Mutations in an antibody Fv modelled against a bacterial DUF2141 domain-containing protein

Target, a bacterial DUF2141 domain-containing protein: MKTIAPLFAFAWLALGAATASAATVQIVVANIKEAKGTIRMSLCPQDKFLGDDCPYSGTAPATVPQATVVIPNVAPGVYAVQGYQDVNDNHKVDRTLLGVPEEGVAFSRDPSYFFAPPDFKDAAFTVSPQGTRVTLRLRYF

Starting Fv, with heavy chain (HC) and light chain (LC) each numbered sequentially: VH: QVQLQQSGAELVKPGASVKISCKASGYTLTTYDMNWVKQRPGKGLEWIGQIDPDNGKTNYNGKFKGKATLTADKSSSTAYMQFSSLTSEDSAVYFCARTLQLVPNTFSYWGQGTTLTVSS VL: DIQMTQTTSSLSASLGDRVSISCRASQDISNNLNWYQQKPDGTVKLLIHYANMLASGVPSRFSGSGFGTDYSLTITNLEQEDIATYFCQQILQLPLTFGAGTKLEIK

Modelled complex:
Amino acid sequence: MKTIAPLFAFAWLALGAATASAATVQIVVANIKEAKGTIRMSLCPQDKFLGDDCPYSGTAPATVPQATVVIPNVAPGVYAVQGYQDVNDNHKVDRTLLGVPEEGVAFSRDPSYFFAPPDFKDAAFTVSPQGTRVTLRLRYF
Amino acid sequence: QVQLQQSGAELVKPGASVKISCKASGYTLTTYDMNWVKQRPGKGLEWIGQIDPDNGKTNYNGKFKGKATLTADKSSSTAYMQFSSLTSEDSAVYFCARTLQLVPNTFSYWGQGTTLTVSS
Amino acid sequence: DIQMTQTTSSLSASLGDRVSISCRASQDISNNLNWYQQKPDGTVKLLIHYANMLASGVPSRFSGSGFGTDYSLTITNLEQEDIATYFCQQILQLPLTFGAGTKLEIK
């Protein structure tokens, strides 16, 4: 008697909706020069980077030399942090007439930029399901 | 949703004044600079000026200085542009536009435009 | 003042085509250039900032390129909704200045 045919068992994956794990992102903001105002940070996917509609944001009081901004309930994925020190609590980056920030500005991974916004790829990092901690430095001009 | 709702079309005589409004909703007016732009057919777009609604500071294109006056009212979430001494050269569509926070002078949201017609 | 020149005032193309729209600055603007789309109903939206960075919600068939004084906006896979006038803007210095626009029509 010949022939054993291989059987492919198709496993039907039961639709267990995995509740999306919420990760906590801790943003350590270094190089804070004055304990004035609020540190405002946004966590942005690539298609929202440098925009005003990032899905996650958080704040912390400005403390010298650093403050930690905690953003809970972040879906794991690839993001960049963007933000500033809001010295006078007016919820905006104050600028000179030439557009130069008068307040500290920061991006994750401290990308190098001069008269140009950073590329997402130079600021991007992965938020893991277990949570992620990133450190960045305010840059003053 | 962020929206900038401008006042309706205006038909005015030469020498008159007009005030065009731009009502902001979906965000706090004082948190972004507001800009105004002129469009005449075939002439493209001209930047008129900007206002910081939080403190009332303005920057004008020199071409419009003395012609346009930019103001903002925090309590009504409305920015205004007033023109004086109107001539036929002022007939155009006028837009308000809000900037991005981290990229200066980049207009992320625009009003629907207000048509101004100056005719005798 | 920095002059922005879009030499092509209008342009016709077919659905599915690739088109490029040119913009030239009177001096080096170091990628301080934005692109805007104005639909026939008059509505305006930001497409691209800093010469090549797509604004939030803009389809990937739009792209920007260039450096120095010479920039272009490229649209691939043209769709009916791409009927619009396209403006460049420099933000290097005040006064902010725009090109005269390029009207795109689909035949």

All structures and changes in binding described here came from computation, not measurement.

Round 1. HC Q101F replaced a CDR-H3 glutamine that hydrogen-bonded to the backbone of target H91 and V93, lay against K92 and V93, and bonded to D52 and R95 through its own backbone. The result was a large predicted loss, and the starting Fv remained the running best. The complex could not be modelled with confidence. Phenylalanine cannot make the amide's hydrogen bonds and was probably too bulky for the site.

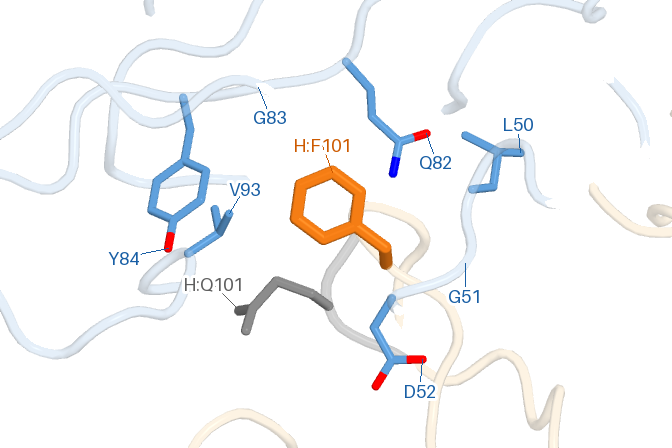
HC Q101F near target D52, Q82, Y84 and V93, with the old side chain gray, the new one orange and target residues blue. Only one of the repeated predictions is pictured each time, with dashes for its possible hydrogen bonds; the text follows the consensus of the predictions, so the two can differ.

Round 2. In HC Y32H/D54Y/T106V, Y32 had rested on target D52, D54 had grazed target N90, and T106 had no stable contact. The set was predicted to improve binding and became the running best. HC H32 added a hydrogen bond to target D52, HC Y54 packed against N90, and HC V106 stayed out of contact. LC N32 also gained a bond to the target F115 backbone. The histidine's bond and the tyrosine's broad ring were both plausible contributors.

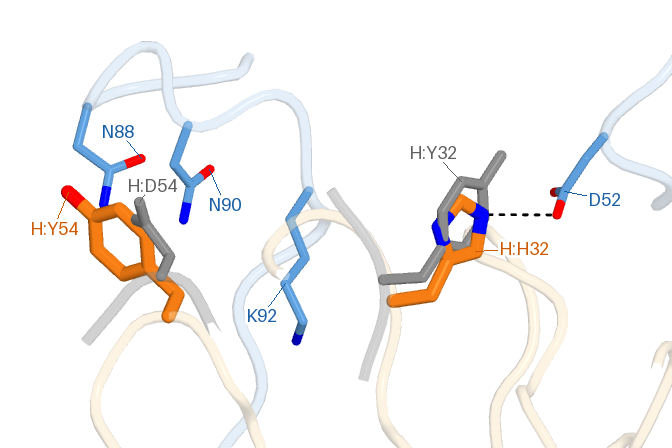
HC Y32H/D54Y with target D52, N88, N90 and K92.

Round 3. HC Y54H exchanged the CDR-H2 ring that covered target N90. It was inferior to the running best by the score. Histidine only brushed target N88 and N90, and HC D52 stopped packing against target K92. The larger tyrosine apparently reached this loop better.

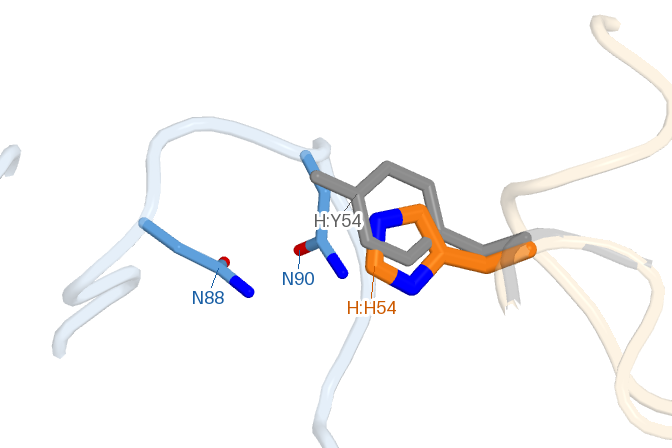
HC Y54H beside target N88 and N90.

Round 4. HC H32T/L100G removed the histidine bonded to target D52 and the leucine lying on target G51. The pair was computed to be unfavorable. Both replacements made only marginal contact, and packing loosened at target L50, K92 and P117. The shorter residues probably left the G51–D52 loop poorly covered, although their shares could not be separated.

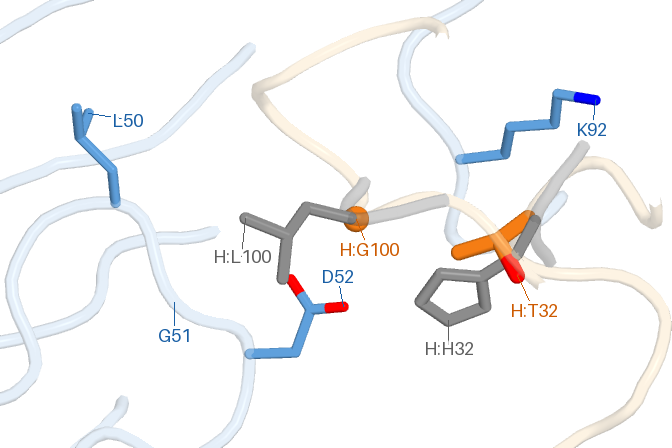
HC H32T/L100G with target L50, G51, D52 and K92.

Round 5. HC Q101L/L102Y and LC S30T were tested together. Q101 had bonded to the target H91 backbone, L102 had packed against target strand residues Q82 and F107, and S30 had skimmed target F115. A large predicted loss followed. HC L101 lay against target K92 and V93 without the H91 bond, HC Y102 traded F107 for G83, Y84 and V93, and LC T30 made no lasting contact. Loss of the amide, as in round 1, or crowding by the tyrosine may have been responsible.

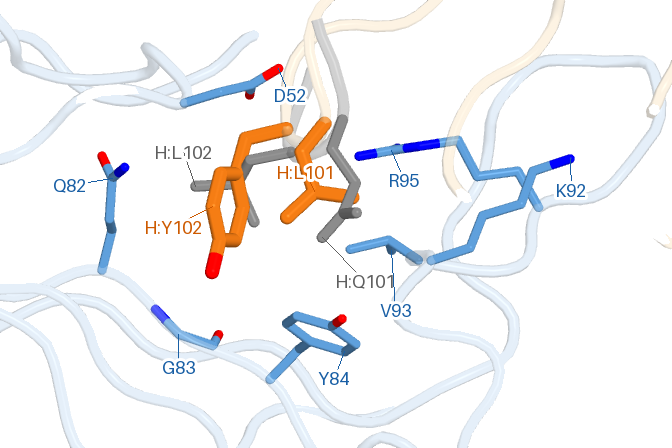
HC Q101L/L102Y among target D52, Q82, Y84, K92, V93 and R95.

Round 6. HC T30W accompanied LC N32L/Y50D. T30 had only brushed target K92, N32 had bonded to the target F115 backbone, and Y50 had covered target A116 and P117. The combination was predicted to impair binding. HC W30 found little contact, LC L32 exchanged the hydrogen bond for packing on F115 and A116, and LC D50 retained only P117. A charged carboxylate was probably a poor substitute for a ring on this nonpolar patch.

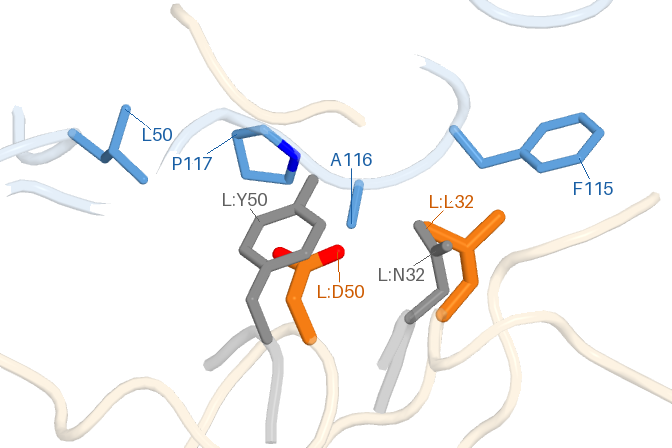
LC N32L/Y50D with target F115, A116 and P117.

Round 7. HC D33Y and LC M53Y replaced an aspartate salt-bridged to target K92 and a methionine touching target L50. Predicted binding was essentially unchanged, and the running best was retained. HC Y33 packed on K92 and bonded to the target R95 backbone. LC Y53 lay against target F49 and L50 and bonded to D119 and the P118 backbone. These contacts may have offset the lost salt bridge.

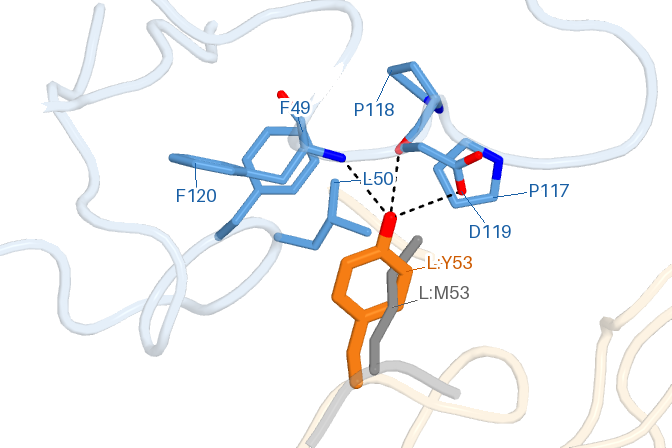
LC M53Y with target F49, L50, P118 and D119.

Round 8. LC M53N/L92F changed the methionine on target L50 and a CDR-L3 leucine with no persistent contact. The pair was superior by the score and was carried forward. LC N53 barely reached target F49 and L50, while LC F92 packed against target F115. HC L102 gained contact with L50, and HC Q101 traded its backbone bond to target R95 for one to V93. The new aromatic contact was an attractive explanation, but neither mutation was tested alone.

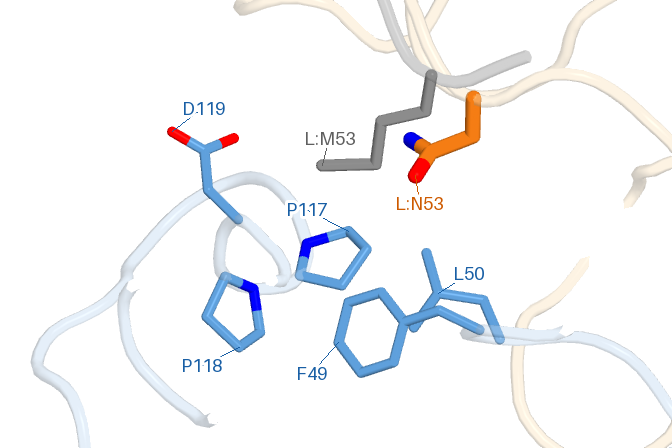
LC M53N near target F49, L50 and P117.

Round 9. HC T31S/L100Q altered residues that packed on target H91 and on target G51 and D52, respectively. The outcome was a predicted loss. HC S31 only skimmed target N90, H91 and K92, and HC Q100 kept D52 but lost G51. Threonine's methyl group and leucine's branched, nonpolar tip probably fitted these loops more closely.

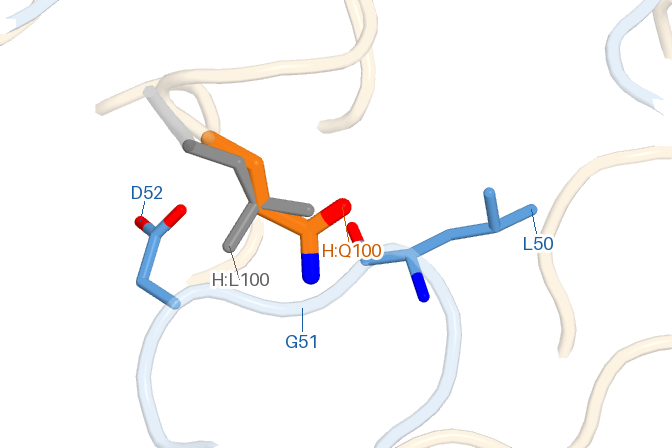
HC L100Q beside target L50, G51 and D52.

Round 10. In HC T30V/L102M/V103L, T30 had bonded through its backbone to target K92, L102 had sat against target L50, Q82, G83 and F107, and V103 had lightly touched target L50, R95 and P117. The set was computed to be strongly unfavorable. HC V30 lost the K92 bond, HC M102 kept most of leucine's contacts, and HC L103 packed on L50 and P117. HC Q101 lost its backbone pairing with target V93. The contacts did not readily explain so large a loss.

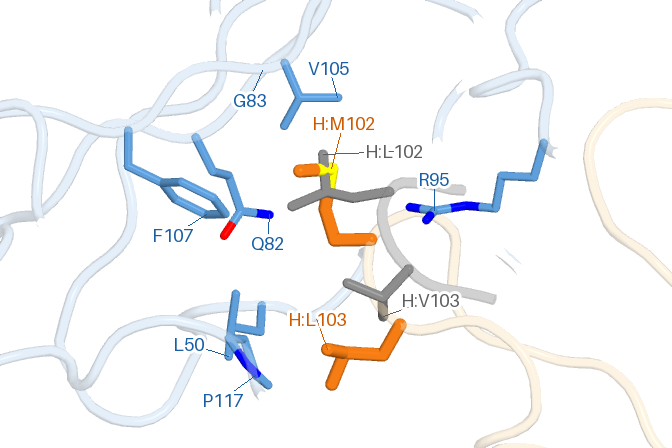
HC L102M/V103L with target L50, Q82, R95, F107 and P117.

Round 11. HC D52R reversed the charge of a CDR-H2 residue that formed a salt bridge with target K92 and lay near target D94. It was predicted to impair binding severely. The arginine bonded to the backbone of target R95 and T96 but placed a positive charge beside K92. Turning that attraction into repulsion evidently outweighed the new bonds and any relief near D94.

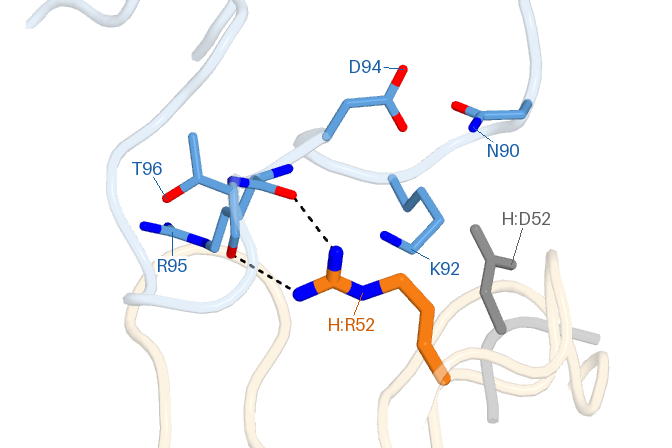
HC D52R with target K92, D94, R95 and T96.

Round 12. HC L100A was combined with LC H49N/Y50V. L100 had covered target G51 and D52, the framework residue H49 had rested on target L50, and Y50 on target P117. The variant was far inferior by the score. HC A100 and LC N49 hardly touched the target, LC V50 kept P117, and HC L102 lost L50 and F107. Shrinking these side chains together probably removed support around target L50.

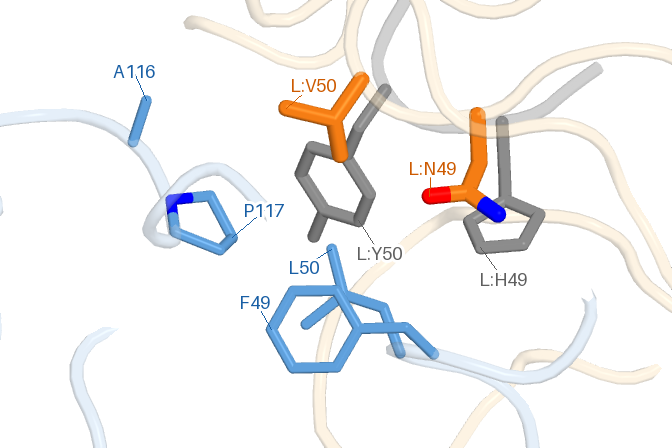
LC H49N/Y50V with target F49, L50, A116 and P117.

Round 13. HC D33W and LC S30Y replaced the aspartate paired with target K92 and a serine at the edge of target F115 and A116. There was no clear predicted change, so the running best stood. HC W33 merely grazed target L97, while LC Y30 packed on F115 and HC K57 and N59 gained contact with L97. As in round 7, new contacts may have compensated for the salt bridge.

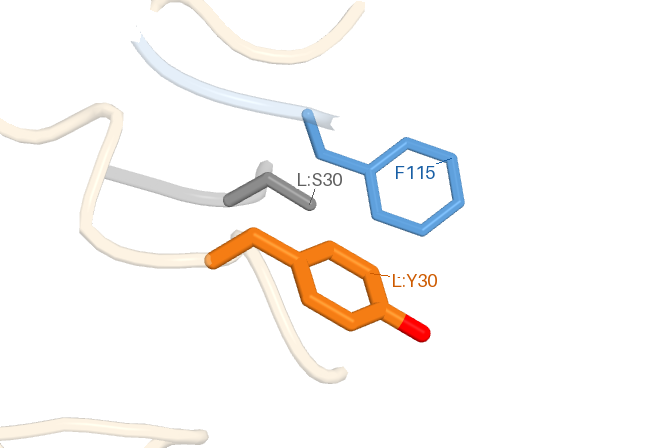
LC S30Y beside target F115.

Round 14. LC L54V shortened a CDR-L2 residue in faint contact with target D47. The mutation was computed to be about neutral and was not retained. Valine touched D47 just as faintly, consistent with a peripheral position.

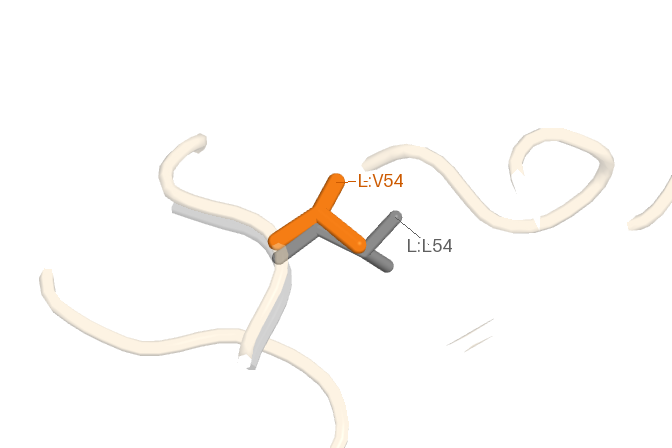
LC L54V, with no target residue close enough to be drawn.

Round 15. HC D33G and LC N32R/Y50K changed the residues that had engaged target K92, the F115 backbone and P117, respectively. They gave a large predicted loss. No reliable binding geometry emerged, so the cause was uncertain. Glycine offered nothing in place of the salt bridge, and the new positive charges may have suited the nonpolar F115–P117 patch poorly.

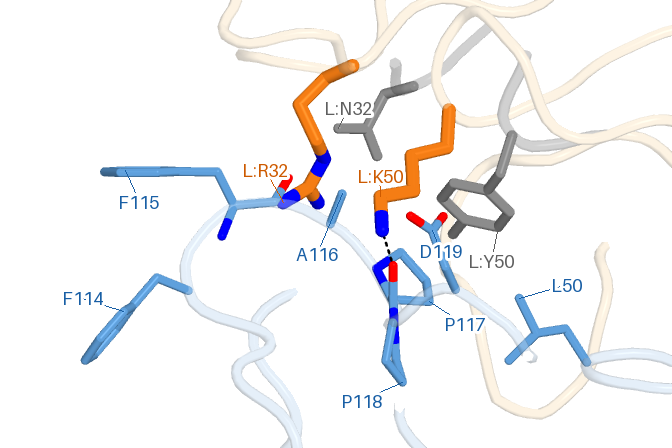
LC N32R/Y50K near target L50, F115, A116 and P117.

Round 16. HC L102Y was joined by LC N32L/H49Y. L102 had packed against target L50, Q82, G83 and F107 and bonded through its backbone to R95, N32 had bonded to target F115, and H49 had touched target L50. This set was computed to be highly unfavorable. HC Y102 lost F107 and the R95 bond, and HC L100 lost G51 and D52. LC L32 only packed on F115, while LC Y49 kept L50. The tyrosine at HC 102 may have displaced CDR-H3, although it was again not isolated.

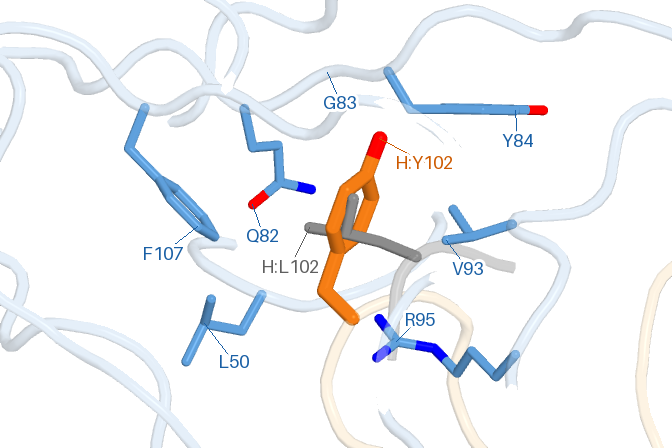
HC L102Y among target L50, Q82, G83, V93, R95 and F107.

Round 17. HC S108D changed a CDR-H3 serine that had no consistent target contact. It produced a predicted gain and became the running best. The aspartate lay near the like charge of target D52, and HC N59 gained packing on target L97. These contacts did not explain the gain well; an indirect effect on CDR-H3 conformation was possible.

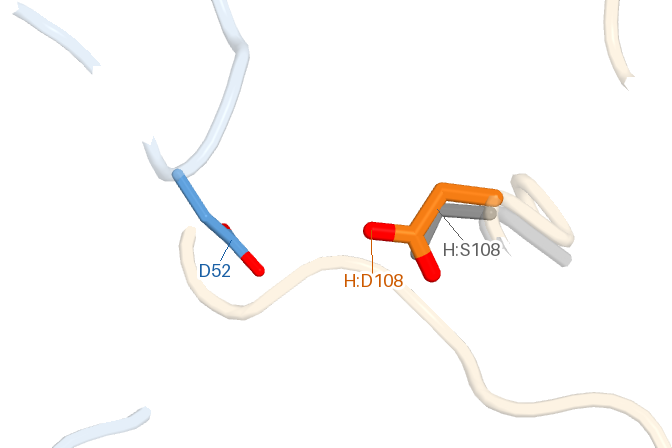
HC S108D near target D52.

The best design overall carried HC Y32H/D54Y/T106V/S108D and LC M53N/L92F. It showed a large predicted gain over the starting Fv, and its interface was modelled with confidence.

Final Fv: VH: QVQLQQSGAELVKPGASVKISCKASGYTLTTHDMNWVKQRPGKGLEWIGQIDPYNGKTNYNGKFKGKATLTADKSSSTAYMQFSSLTSEDSAVYFCARTLQLVPNVFDYWGQGTTLTVSS VL: DIQMTQTTSSLSASLGDRVSISCRASQDISNNLNWYQQKPDGTVKLLIHYANNLASGVPSRFSGSGFGTDYSLTITNLEQEDIATYFCQQIFQLPLTFGAGTKLEIK

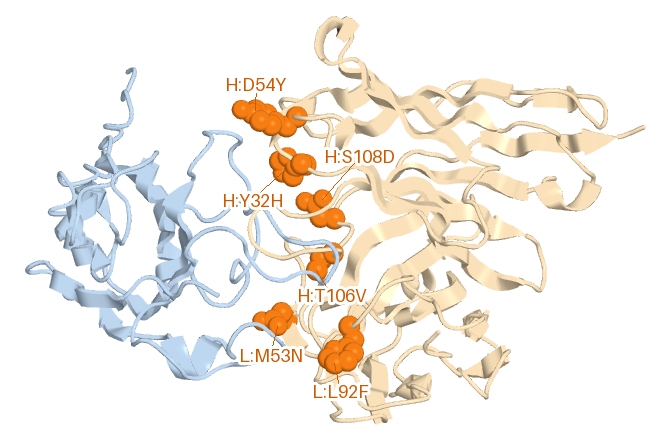
The final complex, with the target pale blue, the Fv pale orange and side chains that differ from the start as orange spheres.

The predictions favored a binder that gripped the target's loops around D52 and K92 while covering the nonpolar surfaces at L50 and F115–P117. The clearest preferences, from single mutations, were glutamine at HC 101 for bonding to the H91–V93 backbone, an acid at HC 52 for target K92, and tyrosine at HC 54 for target N90. Aspartate at HC 108 was also favored, for unclear reasons. Target D52 was met by a hydrogen-bond donor at HC 32 and by the salt bridge from HC R98, which was never varied.

Evidence from combined mutations favored leucine at HC 100 over target G51 and at HC 102 against Q82 and F107. It also favored LC H49 on target L50, a polar LC N32 at the F115 backbone, and aromatic rings at LC 50 and 92 on P117 and F115. HC 33 accepted aromatic residues when other mutations accompanied them, and LC 54 tolerated valine. The changes to avoid were a positive charge at HC 52, nonpolar residues at HC 101 and, less certainly, tyrosine at HC 102, smaller or polar residues at HC 100, and charges facing target F115–P117.